# Mutating a minibinder against a MarR-type protein

The target was an HTH marR-type domain-containing protein from a Chloroflexota bacterium.

Target sequence: MSHFEFAVMVALSRQPGRSLQLKDLAVVANGSLSRLSHVISRLERHGWVRRTRGIKGRATNAELTSKGYQKVSAAGPIHFQEVRRLVFDVLTPDEVTALEHVAARLNVGLLRRSS

Starting binder: QLKEILRFLAEGVFYILAPFEYAEQHPSDGPYRLNPFDKKAERAFTKLKEVLSRLLKQLEDDDDDDDDDDDQ

Here is the predicted structure of the unmutated complex.
Amino acid sequence: MSHFEFAVMVALSRQPGRSLQLKDLAVVANGSLSRLSHVISRLERHGWVRRTRGIKGRATNAELTSKGYQKVSAAGPIHFQEVRRLVFDVLTPDEVTALEHVAARLNVGLLRRSS
Amino acid sequence: QLKEILRFLAEGVFYILAPFEYAEQHPSDGPYRLNPFDKKAERAFTKLKEVLSRLLKQLEDDDDDDDDDDDQ
């Protein structure tokens, strides 16, 4: 299971009913709908996700299956430890504070330019 | 090209946050104990994700401009 696949399944696991419209999932992942659709197809072939349709069959949702939830639960500790070891443990508290401050300043600047 | 670079970075941040977001939802599962530093780091990367989202939105202004302005 790739890093992106894991993150997609986590995003679904956090939703009510473990389901989200594909367009909304693309927003959460900051990714294209085309790329996300291919990822969802791979997850469907594993039985971890299934596509469901909204009213009148126009909306497409991705829903995390019970098998998919079990897979995320089993993979979670590995990904948690990997991110902590490679990213969080490399940083000092001061560097994390600086990152937060820089990101906050950038967000302010981008909000002022958004109109 | 800048948009593709920003999407690549945004996917990385999306992956970095995922295990910690899962841990917050399942605090009793395995070694999912978030210490204060983890929470601080998670907050910082969440703000970075917001920066990347906003940059991508601004670079998609022609799509928004097309939606808002038909230019007619």
């Amino acid at each position: 299971m790739s890093h992106f696949e894991f993150a997609v399944m986590v995003a679904l696991s956090r939703q009510p009913g473990r389901s989200l419209q594909l367009k909304d999932l693309a927003v959460v992942a900051n990714g294209s709908l085309s790329r996300l659709s291919h990822v969802i197809s791979r997850l469907e072939r594993h039985g971890w996700v299934r596509r469901t349709r909204g009213i009148k069959g126009r909306a497409t949702n991705a829903e995390l299956t019970s098998k998919g939830y079990q897979k995320v639960s089993a993979a979670g500790p590995i990904h948690f430890q990997e991110v902590r070891r490679l990213v969080f443990d490399v940083l000092t508290p001061d560097e994390v504070t600086a990152l937060e401050h820089v990101a906050a300043r950038l967000n302010v600047g981008l909000l002022r330019r958004s109109s | 090209q800048l948009k593709e670079i920003l999407r690549f970075l945004a996917e990385g941040v999306f992956y970095i946050l995922a295990p910690f977001e899962y841990a917050e939802q399942h605090p009793s599962d395995g070694p999912y104990r978030l210490n204060p530093f983890d929470k601080k780091a998670e907050r910082a990367f969440t703000k970075l994700k917001e920066v990347l989202s906003r940059l991508l939105k601004q670079l998609e202004d022609d799509d928004d401009d097309d939606d808002d302005d038909d230019d007619q």

Every structure and every effect on binding described here was computed, and none was measured in an experiment.

## The connecting loop and the helices on either side

In the first trial, Y32K+R54Q underperformed the starting design in silico and was dropped. In the binder's loop, Y32 had rested against target G76, P77 and F80, whereas lysine found no lasting partner. On helix 2, R54 had hydrogen-bonded to target N107 and touched L110 and L111, while glutamine kept only L110. Either loss could have been responsible.

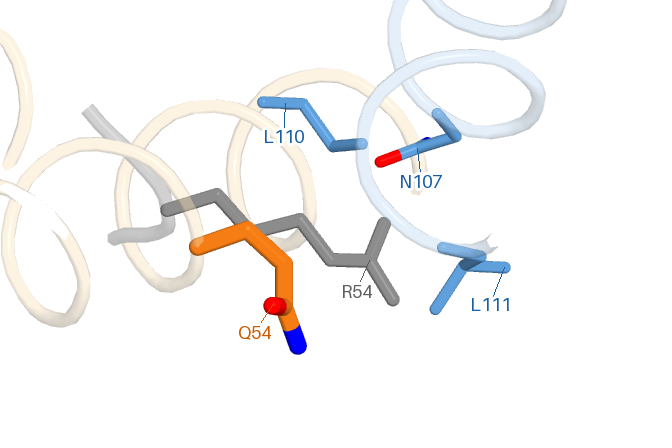
R54Q beside target N107, L110 and L111, with the old side chain in gray, the new one in orange and target residues in blue. Each close-up shows one of several predicted models, with close polar atoms joined by dashes; a bond that most other predictions lack is treated as absent in the text.

P19V, in helix 1, scored about level with the start and was not kept. Like proline, valine lay against target H79, F80 and V83, although it missed F6. One small nonpolar residue seemed able to replace another in this setting.

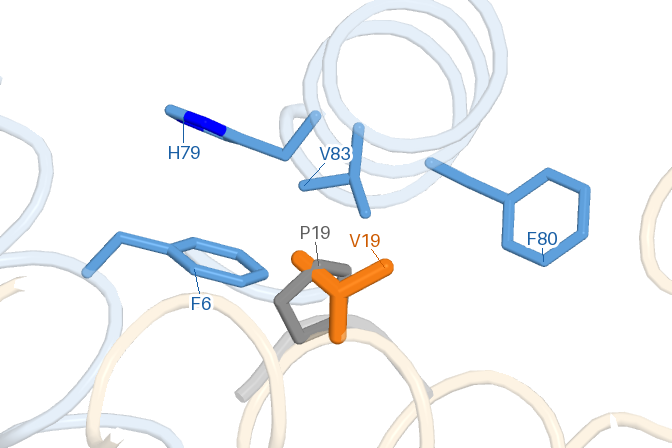
P19V with target F6, H79, F80 and V83.

The loop mutation D29N made no appreciable predicted difference and was set aside. Neither side chain held a persistent contact with the target, which may be why removing the charge mattered so little.

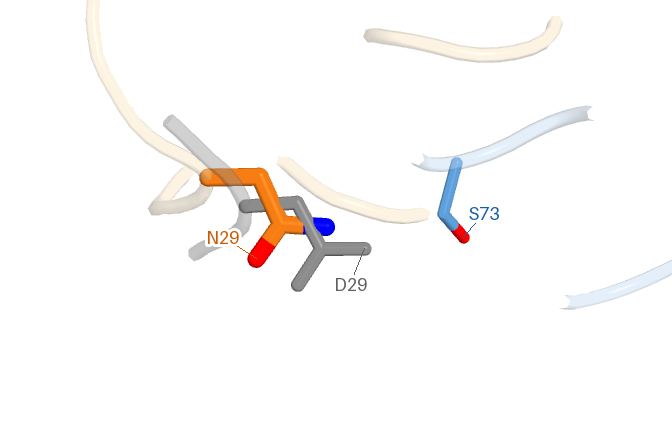
D29N shown with target S73.

## Hydrophobic patches and their charged edges

F45H was predicted to bind worse than the start, so phenylalanine stayed. From helix 2, its ring had nestled among target V87, F88, L91 and L99. Histidine retained only F88, probably because a smaller, more polar ring is a poor match for such a greasy patch.

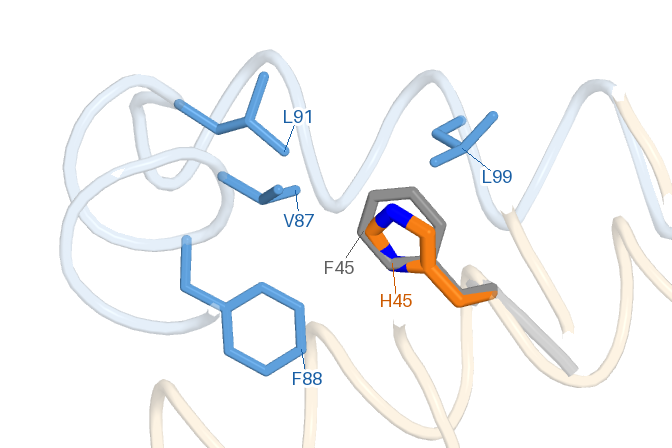
F45H with target V87, F88, L91 and L99.

E21Y performed much like the start in silico and was not adopted. The helix 1 glutamate had formed a salt bridge with target R14. Tyrosine still leaned on that arginine without the charge pairing, suggesting that the bridge was replaceable.

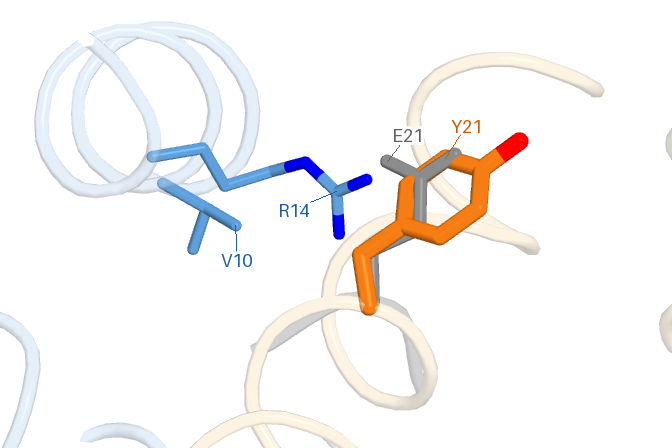
E21Y with target V10 and R14.

Next door, Y22F outperformed the start in silico and became the best design so far. Tyrosine had contacted target V10, V72 and S73, and phenylalanine kept these while adding S13 and Y69. Shedding the hydroxyl may have let the ring settle more snugly, with no polar group to accommodate.

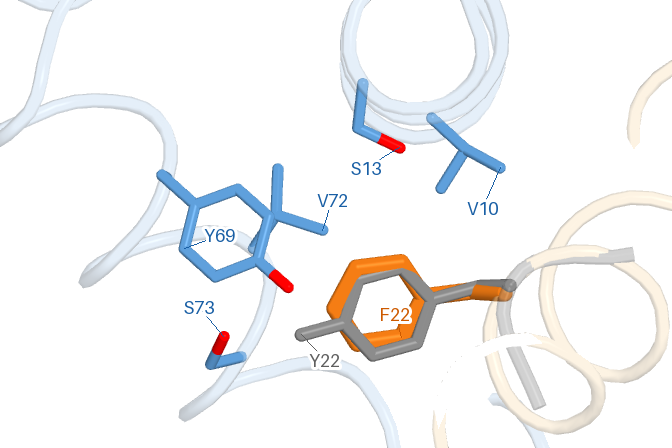
Y22F among target V10, S13, Y69, V72 and S73.

D38E scored below the Y22F design and was discarded. Both acids, on helix 2, paired with target R84 and touched F88, but the longer glutamate also came close to target D89. Repulsion between those negative charges is a plausible cost of this otherwise conservative mutation.

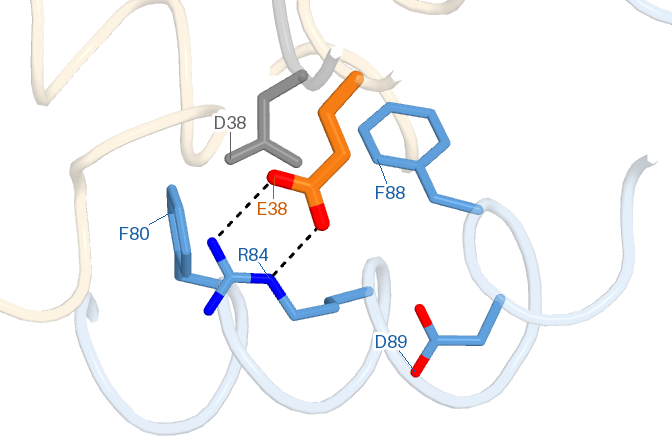
D38E with target F80, R84, F88 and D89.

## The target's first helix and the area around N30

For F14S, the predicted effect was negative, and the Y22F design stood. On binder helix 1, phenylalanine had spanned target F4, A7, V8, A11, V28 and A29. Serine traded all of that for a hydrogen bond to target N30, apparently too little to pay for the nonpolar surface left uncovered.

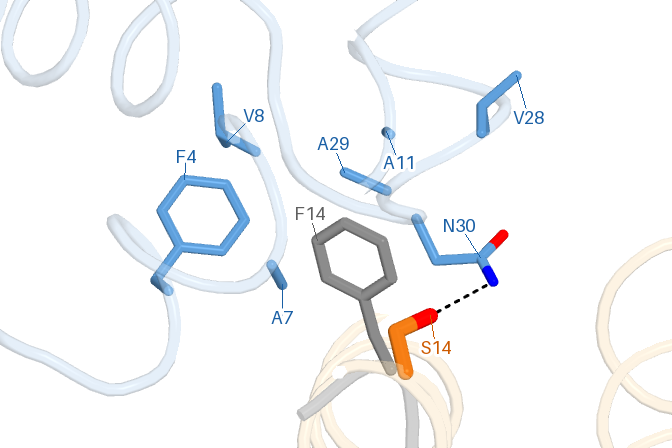
F14S with target F4, A7, V8, A11, V28, A29 and N30.

S53N came out roughly even with the best design so far and was left behind. The helix 2 serine had hydrogen-bonded to target N30, while asparagine only grazed V27 and N30. That bond appeared to contribute little.

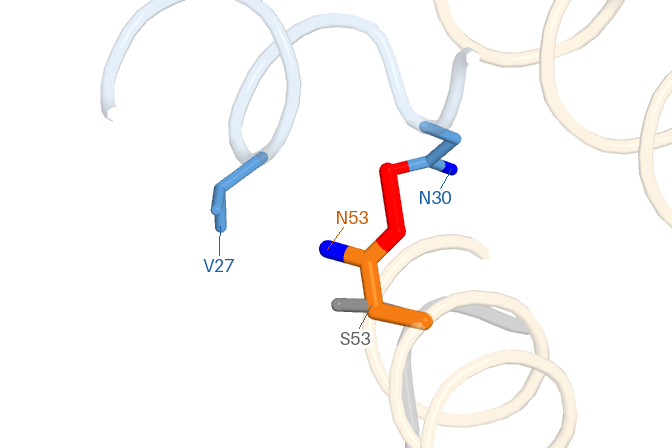
S53N near target V27 and N30.

Y15M also had a neutral predicted effect and was not retained. Tyrosine, on helix 1, had touched target H3, F6, H79 and V83 and hydrogen-bonded to H79. Methionine lay against H3 and F4 instead. The contacts do not readily explain why this loss was tolerated.

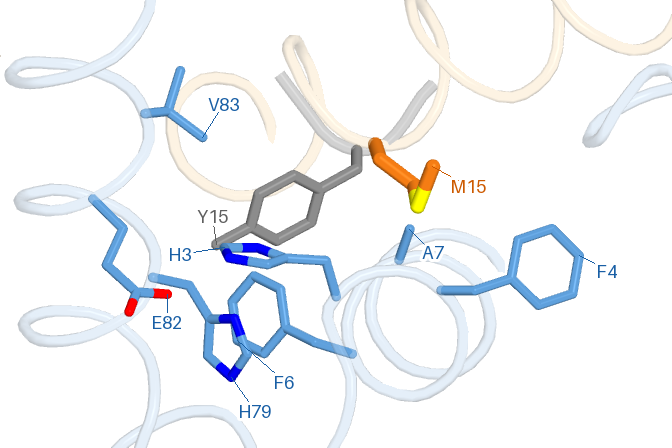
Y15M with target residues including H3, F4, F6, H79 and V83.

K49T+L56T scored far below the best design so far and was rejected. On helix 2, K49 had hydrogen-bonded to the backbone of target V28, and L56 had rested on N30. T49 merely brushed N30, T56 made no stable contact, and binder S53 lost its bond to N30. Threonine's short reach and weaker taste for helices could both have mattered, but neither mutation was tested alone.

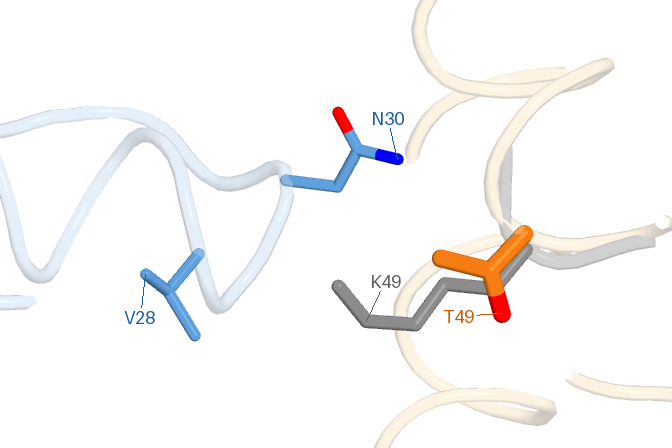
K49T with target V28 and N30.

## The loop and the target's C-terminal half

E42P+R54K was predicted to bind worse than the Y22F design and went no further. Proline sat against target F88, which glutamate had only skimmed, but it lacks a backbone NH and may have strained helix 2. Lysine at position 54 preserved the bond to target N107 and the contact with L110, yet lost L111. The two effects could not be separated.

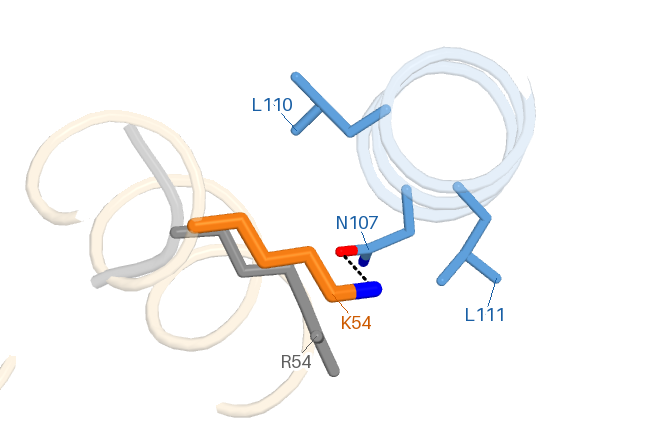
R54K with target N107, L110 and L111.

Y32V+Q58K scored above the best design so far, and both mutations were carried forward alongside Y22F. Valine kept the loop against target P77 and F80, giving up tyrosine's contact and hydrogen bond with the G76 backbone. On helix 2, K58 only glanced off target L110 and R113, much as glutamine had. Elsewhere, binder R43 regained a salt bridge with target E100, though that had also happened in losing trials. The contacts offered no clear cause, and neither mutation could be credited alone.

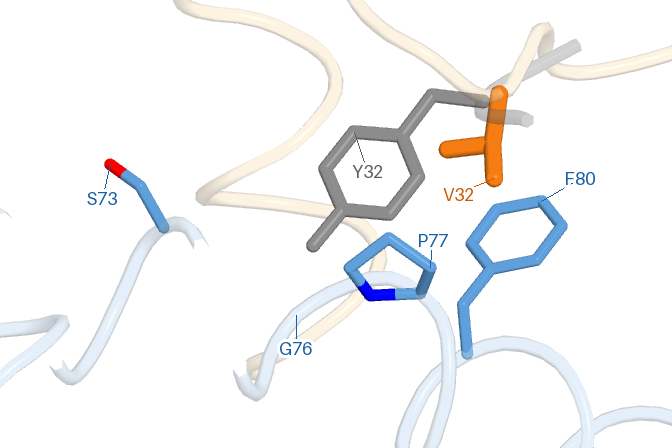
Y32V with target S73, G76, P77 and F80.

F37H+R54Y, both on helix 2, underperformed this new best by a wide margin in silico and was dropped. F37 had covered target F88, L91, T92, P93 and V96. Histidine hydrogen-bonded to the backbones of F88 and L91 but no longer packed against L91 or T92. Meanwhile, Y54 touched only target L110, losing N107 and L111. The new polar bonds evidently did not rescue the pair.

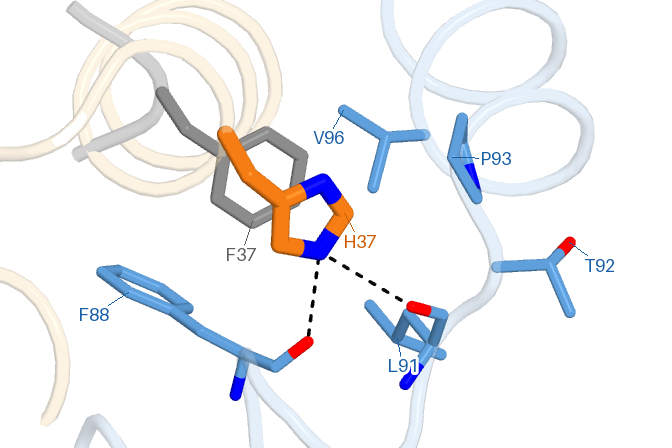
F37H with target F88, L91, T92, P93 and V96.

## The interface near target N30, N107 and F6

A10K had a strongly negative predicted effect relative to the best design so far, so alanine remained. Both residues reached target N30 from helix 1, but with lysine present, binder E11 lost its packing with target R35, and binder Y15 lost its F6 contact and H79 bond. A long, charged side chain may have unsettled its neighbors. Since Y15M had been tolerated, these changes do not fully explain the size of the drop.

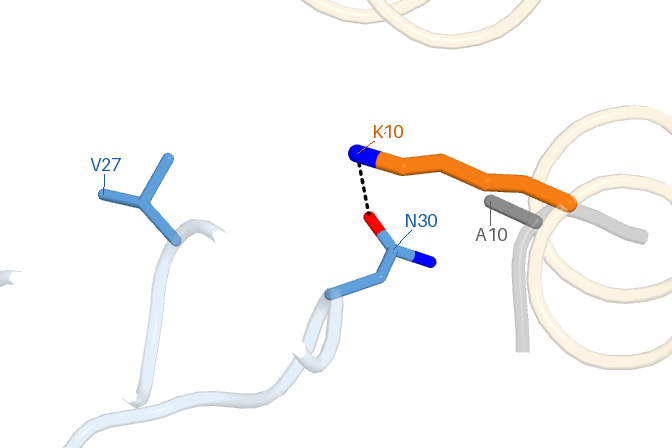
A10K with target V27 and N30.

R54Y on its own was predicted to bind far worse and was also discarded. Tyrosine lay against target L110 and L111 and hydrogen-bonded to the L110 backbone, but arginine's bond to N107 was gone. Of the residues tried here, only arginine combined that bond with contact to both leucines, which may explain its advantage. This mutation could thus account for the earlier F37H+R54Y result, leaving the effect of F37H unknown.

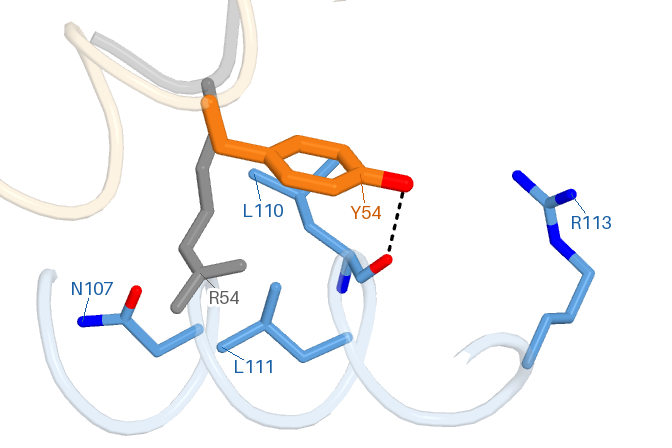
R54Y with target N107, L110, L111 and R113.

P19V, tried again on the best design so far, scored below it and was not kept. As before, valine touched target H79, F80 and V83 and lost F6, while binder A18 parted from F6 and binder F20 from F80. This time F20 also lost target V83. The differing outcomes suggest that a mutation's effect can depend on what else has changed in the binder.

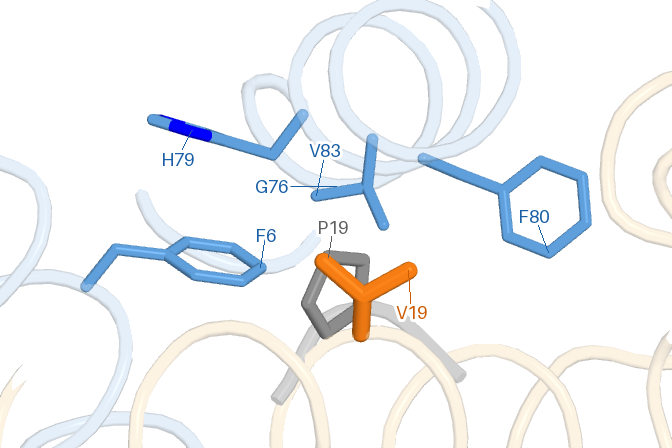
P19V with target F6, G76, H79, F80 and V83.

## The whole interface

The best design overall carried Y22F+Y32V+Q58K. It was predicted to bind far better than the start, and its interface was modelled with confidence.

Final binder: QLKEILRFLAEGVFYILAPFEFAEQHPSDGPVRLNPFDKKAERAFTKLKEVLSRLLKKLEDDDDDDDDDDDQ

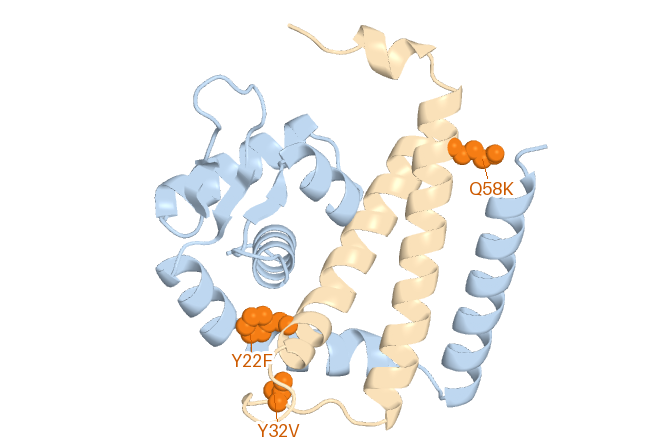
The final complex, with the target in pale blue, the binder in pale orange and the side chains that differ from the start as orange spheres.

The predictions favor large nonpolar rings on this target's hydrophobic patches: binder F14 against target F4, V8 and V28, binder F45 against target V87, F88, L91 and L99, and phenylalanine over tyrosine at binder position 22. Among polar contacts, they favor binder R54 reaching target N107, L110 and L111, and the short binder D38 pairing with target R84 while staying clear of D89.

Elsewhere on the binder, they favor a small alanine at 10 and proline at 19. Support for V32 with K58, and for keeping K49 with L56, comes only from paired mutations. Positions 15, 21, 29 and 53 each tolerated the one substitution tried. The changes they disfavor are smaller polar residues at 14 or 45, lysine at 10, a longer acid at 38 and replacements for the arginine at 54.